The target was a DUF2794 domain-containing protein.

Target sequence: MTIIKLNEKKLNLSNTASFINKNNKNFIFFSKYELTSILNLYSKQVSKGFWKDYALDSKANIAIFSIYKHSHDKPIYQIIKKSFKGFRNMPDFFITKDTEIINKSTEISTILSKFEKKLSIRKYL

Starting minibinder sequence: EEPERIVYLYRAVITVSRRGSYVADFVVPPDPDAIIEAMLEAYEEYGGDDVEEIRLRFSQIAVEVPVEAQ

All structures and outcomes here were computed predictions, untested by experiment.

Trial 1. With D25E and I54V, the binder was predicted to form its complex about as readily as the starting design. Val54 kept the backbone hydrogen bond to target Ser58 but, one carbon smaller than isoleucine, lost the packing against target Phe27. Position 25 only grazed the target's N-terminus with either acid. The starting sequence remained the working design.

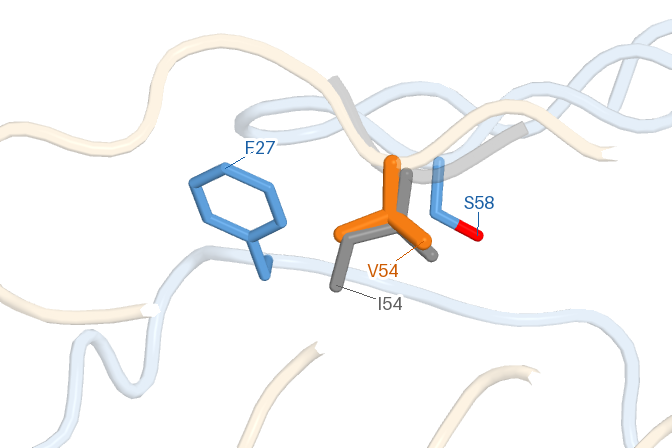
I54V beside target Phe27 and Ser58, with the old side chain gray, the new one orange and target residues blue. Dashes in these pictures mark polar contacts in a single prediction; the description keeps to bonds found in a majority of the models.

Trial 2. Predicted affinity after Y22R and P32G stood below that of the working design. Pro32, in the binder's first helix, had rested against target Leu35, Thr36 and Leu39, whereas glycine hardly reached the leucines. Arg22 lost tyrosine's faint contact with target Lys5. Reduced nonpolar packing was a plausible cause, though the changes were not separated.

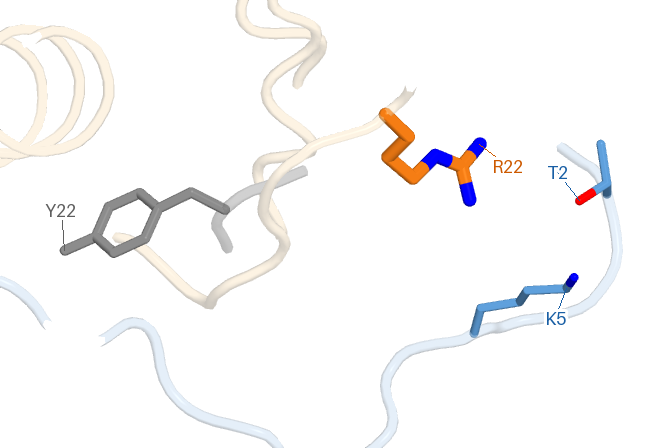
Y22R with target Thr2 and Lys5, the old binder laid onto the new pose.

Trial 3. The variant carried V23L and P32L; modelled affinity roughly matched the working design. Leu32 covered the same three target residues as proline, suggesting that this helical patch accepted other nonpolar side chains. Leu23 gave up only a marginal contact with target Ile4. Neither change was kept.

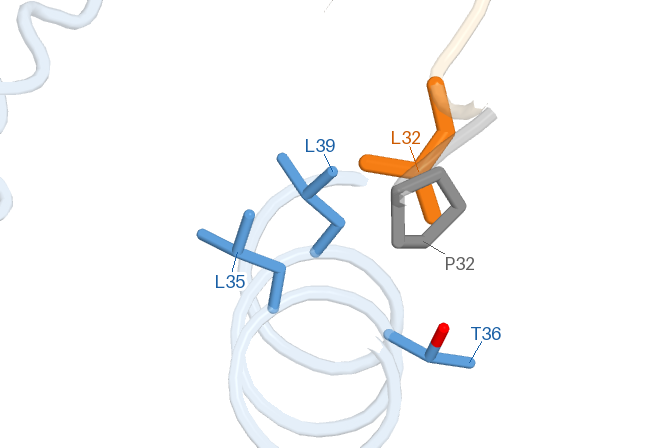
P32L with target Leu35, Thr36 and Leu39.

Trial 4. Given E52Y and S59N, the complex was expected to form about as readily as before. Binder Tyr52, like the glutamate, merely skirted target Phe27, Ser58 and Lys59. Binder Asn59 lay against target Asp53 without serine's hydrogen bond. Contacts elsewhere were both gained and lost, and the working design stayed unchanged.

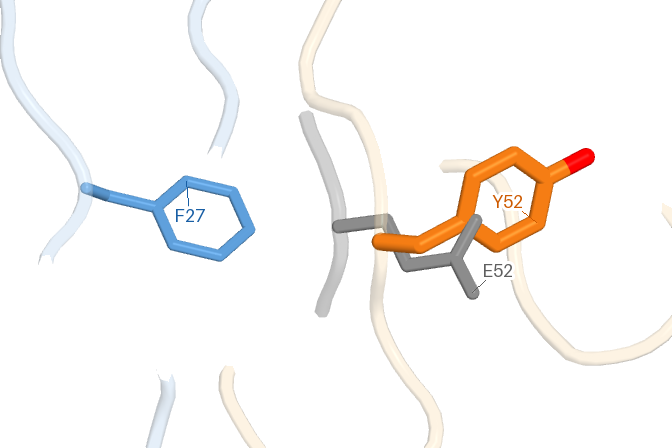
E52Y with target Phe27.

Trial 5. Computed affinity after G20T fell below that of the working design. Neither residue, in the binder's second strand, made a lasting target contact, so contacts did not explain the loss. A branched side chain may have strained a backbone suited to glycine.

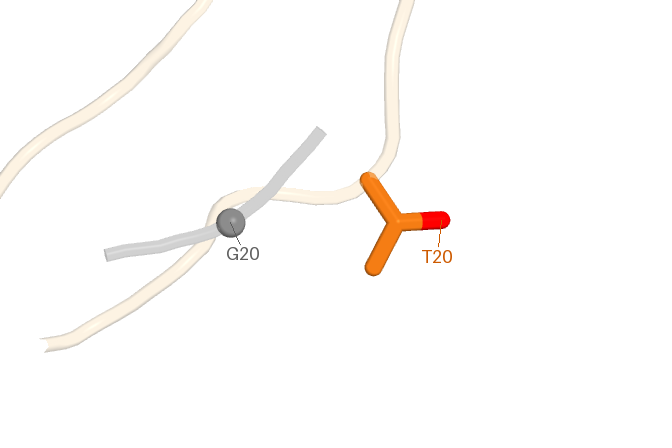
G20T, with the old binder laid onto the new pose and no target residue close enough to draw.

Trial 6. The variant carried V27Y; predicted affinity increased over the working design. Valine in this binder loop had made no stable target contact. Tyrosine packed against target Leu6 and hydrogen-bonded to its backbone, so the longer, hydroxyl-tipped ring probably added an anchor on the target's N-terminal stretch. This became the working design.

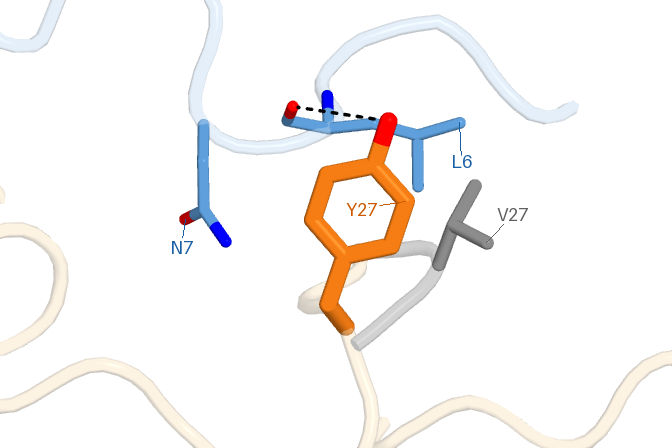
V27Y with target Leu6 and Asn7, the old binder laid onto the new pose.

Trial 7. With D49E and I54S, the complex was predicted to form far less readily. Binder position 49 lost its backbone hydrogen bond to target Lys25. Ser54 still paired with target Ser58 but no longer packed against target Phe27, and the binder helix shed contacts with target Lys32 and Leu35. Since Val54 had lost Phe27 without evident cost, serine's polarity or the altered loop seemed likelier causes.

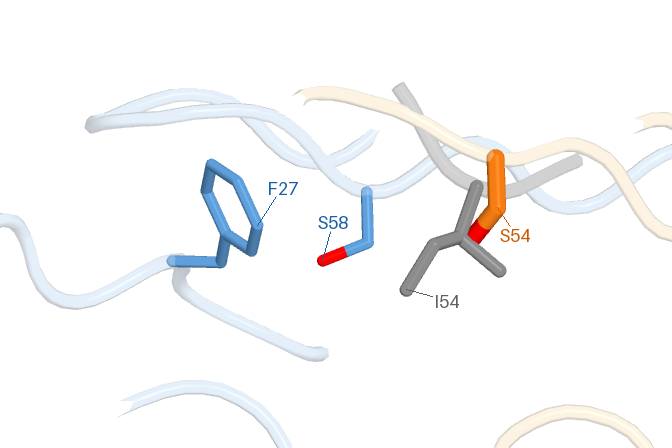
I54S with target Phe27 and Ser58.

Trial 8. Modelled affinity after A34E and S59K stood above that of the working design. Binder position 34 stayed clear of the target. At the end of the binder's third strand, Ser59 had by now only brushed target Asp53, and lysine brushed target Asp53 and Ser71. Charge attraction may have helped, as may new packing of binder Val51 against target Phe27, but no single cause was established. Both changes were carried forward.

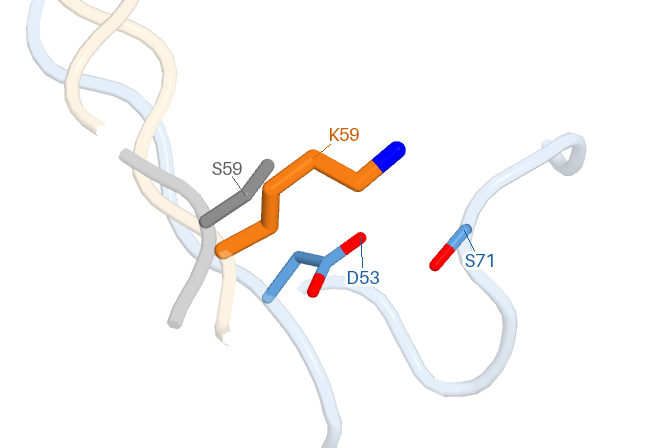
S59K with target Asp53 and Ser71.

Trial 9. The variant carried Y43F and E44D; computed affinity decreased relative to the working design. Binder Tyr43 had nestled among target Ile20, Lys22, Phe27 and Phe29, but phenylalanine held none of these contacts, and binder Leu40 also left Phe29. Position 44 had no regular partner in either form. The hydroxyl may have seated the ring, or aspartate may have weakened the helix.

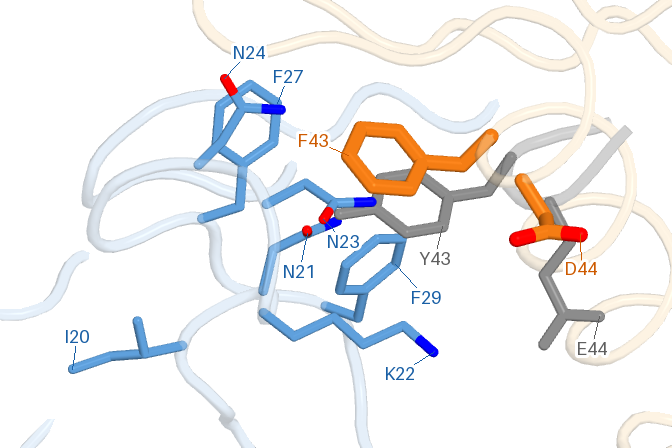
Y43F and E44D with target residues including Ile20, Lys22, Phe27 and Phe29.

Trial 10. Given G47A and V51A, the complex was expected to form much less readily. Binder Ala51 retained the backbone hydrogen bond to target Lys25 but lost valine's packing against target Phe27. Ala47 lost a glancing contact with target Lys22. Replacing glycine could also have restricted this binder loop.

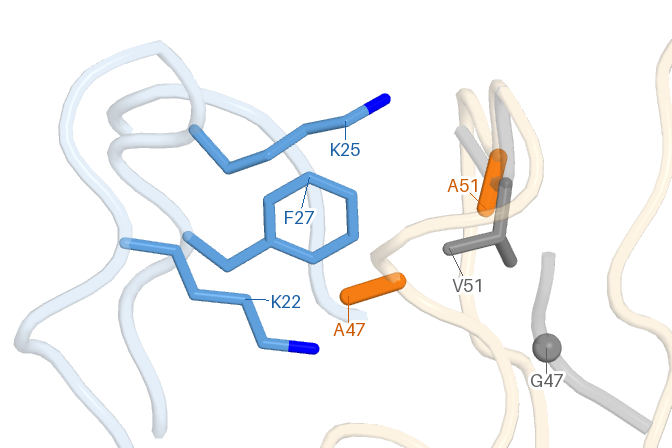
V51A and G47A with target Lys22, Lys25 and Phe27.

Trial 11. Predicted affinity after P32A and E53Q stood about level with that of the working design. Ala32 preserved the packing against target Leu35 and Thr36. Binder Gln53 replaced a like-charge approach to target Asp57 with a hydrogen bond and still leaned on target Lys59. That looked favorable, but binder Tyr43 lost target Phe27, possibly offsetting it. The pair was set aside.

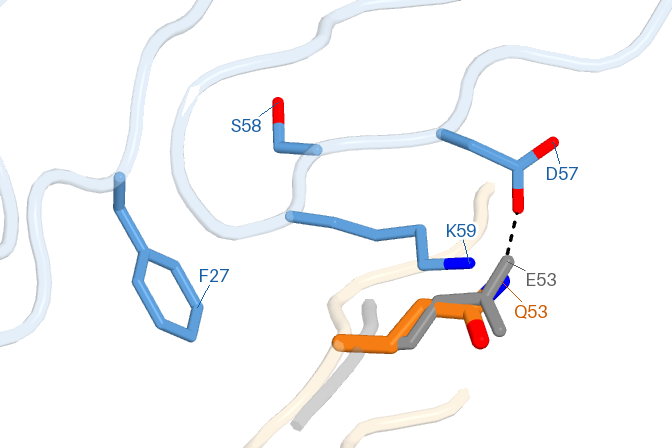
E53Q with target Phe27, Asp57, Ser58 and Lys59.

Trial 12. The variant carried D25E and K59T; modelled affinity dropped far below the working design. Binder Glu25 gained a faint contact with target Leu6, and Thr59 packed against target Asp53, which lysine had only grazed. These contacts did not account for so large a loss.

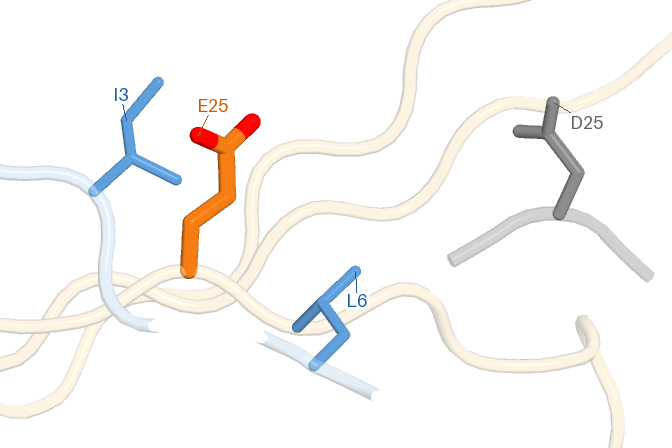
D25E with target Ile3 and Leu6, the old binder laid onto the new pose.

Trial 13. With F58L and K59E, the complex was predicted to form about as readily as with the working design. Binder Leu58 kept both the backbone pairing and the packing with target Tyr54, so an aromatic ring seemed dispensable. Glu59 put a negative charge against target Asp53, which argued against a strict need for a positive charge there. Neither change was adopted.

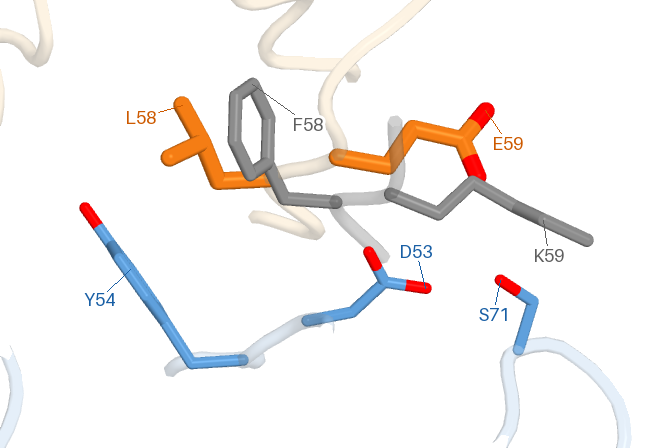
F58L and K59E with target Asp53, Tyr54 and Ser71.

Trial 14. Computed affinity after M39I and E53H rose above that of the working design. Binder His53 removed the like-charge pairing with target Asp57, hydrogen-bonded to it, and packed against both it and target Lys59. In the helix, Ile39 kept methionine's contact with target Phe29 but lost target Leu56. Binder Ile36 now also reached Phe29, and Tyr43 gained hydrogen bonds to target Lys22 and Ser58, while Val51 left target Phe27. Charge relief had brought no net gain in the Gln53 variant, so histidine's packing or the reseated helix probably contributed. Both changes entered the working design.

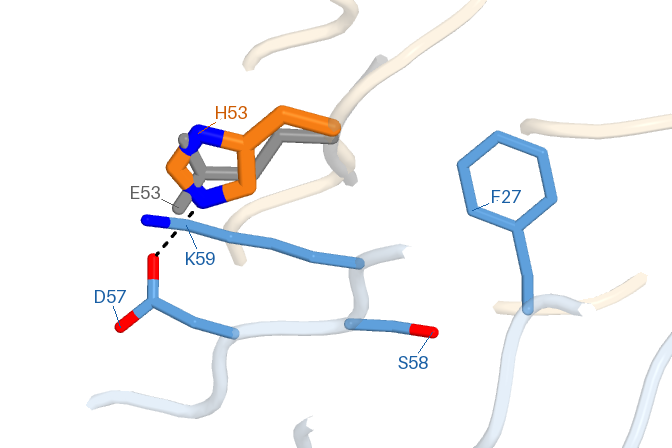
E53H with target Phe27, Asp57, Ser58 and Lys59.

Trial 15. The variant carried F26V; predicted affinity decreased sharply from the working design. Neither side chain consistently touched the target, yet binder Tyr43 lost its hydrogen bonds to target Lys22 and Ser58. The large ring in the second strand may have supported the binder's own fold, and through it the interface.

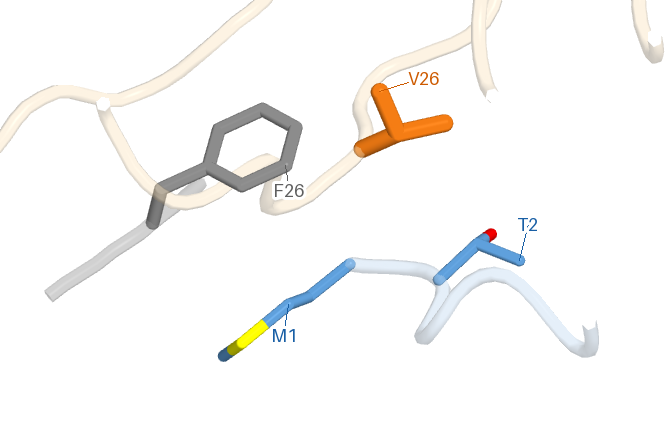
F26V with target Met1 and Thr2, the old binder laid onto the new pose.

Trial 16. Given A24E and F26V, the complex was expected to form far less readily. Both positions lacked stable target contacts before and after, but binder Tyr43 and Asp49 lost backbone hydrogen bonds to target Lys22 and Asn23, respectively. F26V alone had produced a large predicted loss, and Glu24 did not rescue it.

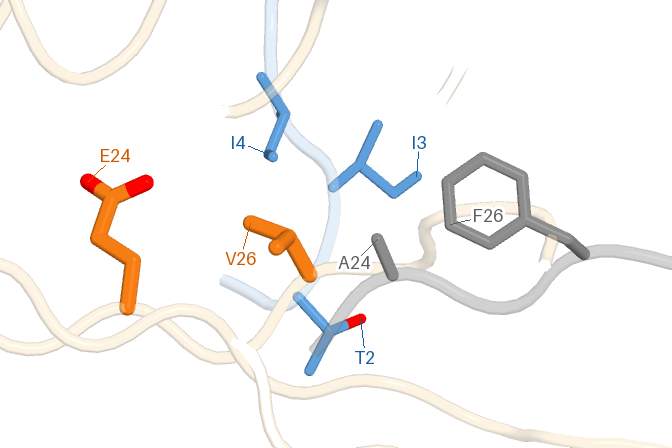
F26V and A24E with target Thr2, Ile3 and Ile4, the old binder laid onto the new pose.

Trial 17. Modelled affinity after I54L and K59L stood below that of the working design. Leu54 maintained the backbone bond to target Ser58, while Leu59 scarcely met target Asp53, against which lysine now packed. The binder helix traded contacts at Pro32 and Asp33 for others at Ile35 and Ile36. Leucine's weaker preference for strands at position 54 was one possible cause.

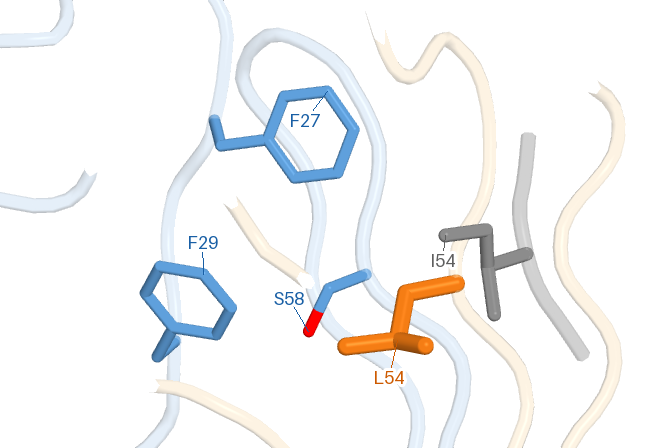
I54L with target Phe27, Phe29 and Ser58.

Trial 18. The variant carried D49Q and R55K; computed affinity decreased greatly relative to the working design. Binder Arg55 had made a salt bridge with target Asp57 and a hydrogen bond to target Tyr68. Lysine, lacking the broad guanidinium group, kept only packing against Asp57. Gln49 lost the backbone hydrogen bond to target Asn23, and binder Ile36 and Leu40 left target Phe29. Either change could have driven the loss.

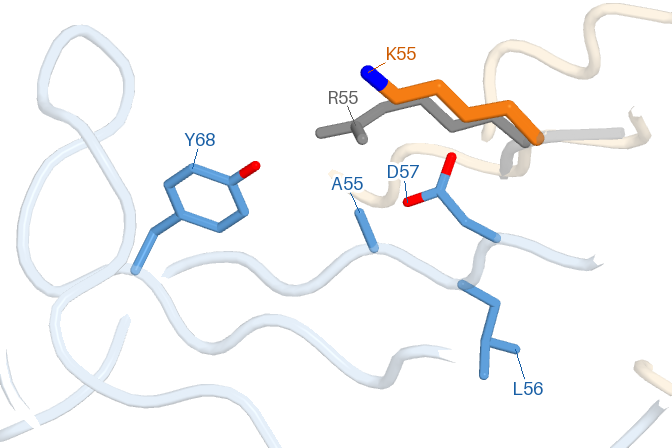
R55K with target Ala55, Leu56, Asp57 and Tyr68.

The best design came from trial 14 and carried V27Y, A34E, M39I, E53H and S59K. It was predicted to bind far better than the start, with a confidently modelled interface.

Final sequence: EEPERIVYLYRAVITVSRRGSYVADFYVPPDPDEIIEAILEAYEEYGGDDVEHIRLRFKQIAVEVPVEAQ

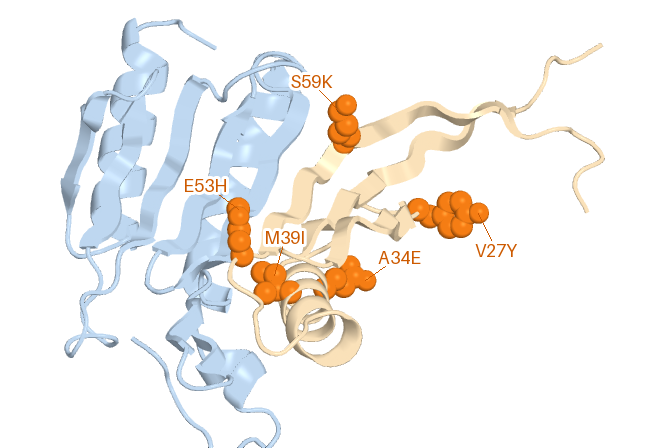
The final complex, with the target pale blue, the binder pale orange and side chains that differ from the start as orange spheres.

The predictions favored a binder strand whose positions 54, 56 and 58 paired backbones with target Ser58, Leu56 and Tyr54. Along that edge, they favored partners for the target's acids: binder His53 and Arg55 for Asp57, and binder Arg57 for Asp53. Binder position 54 accepted isoleucine or valine, and 58 phenylalanine or leucine, while 59 followed no simple charge rule.

On the binder helix, the favored design set nonpolar residues at 32, 35, 36, 39 and 40 against the patch around target Phe29 and Leu35, with Asp33 pairing with target Lys32. Binder Tyr27 and Tyr43 each supplied both packing and hydrogen bonding. The predictions argued most directly against G20T and F26V, although neither position held a target contact. From paired changes only, they also discouraged glycine at 32, serine or leucine at 54, replacing Tyr43 or Arg55, and disturbing the binder loop at Gly47, Asp49 and Val51.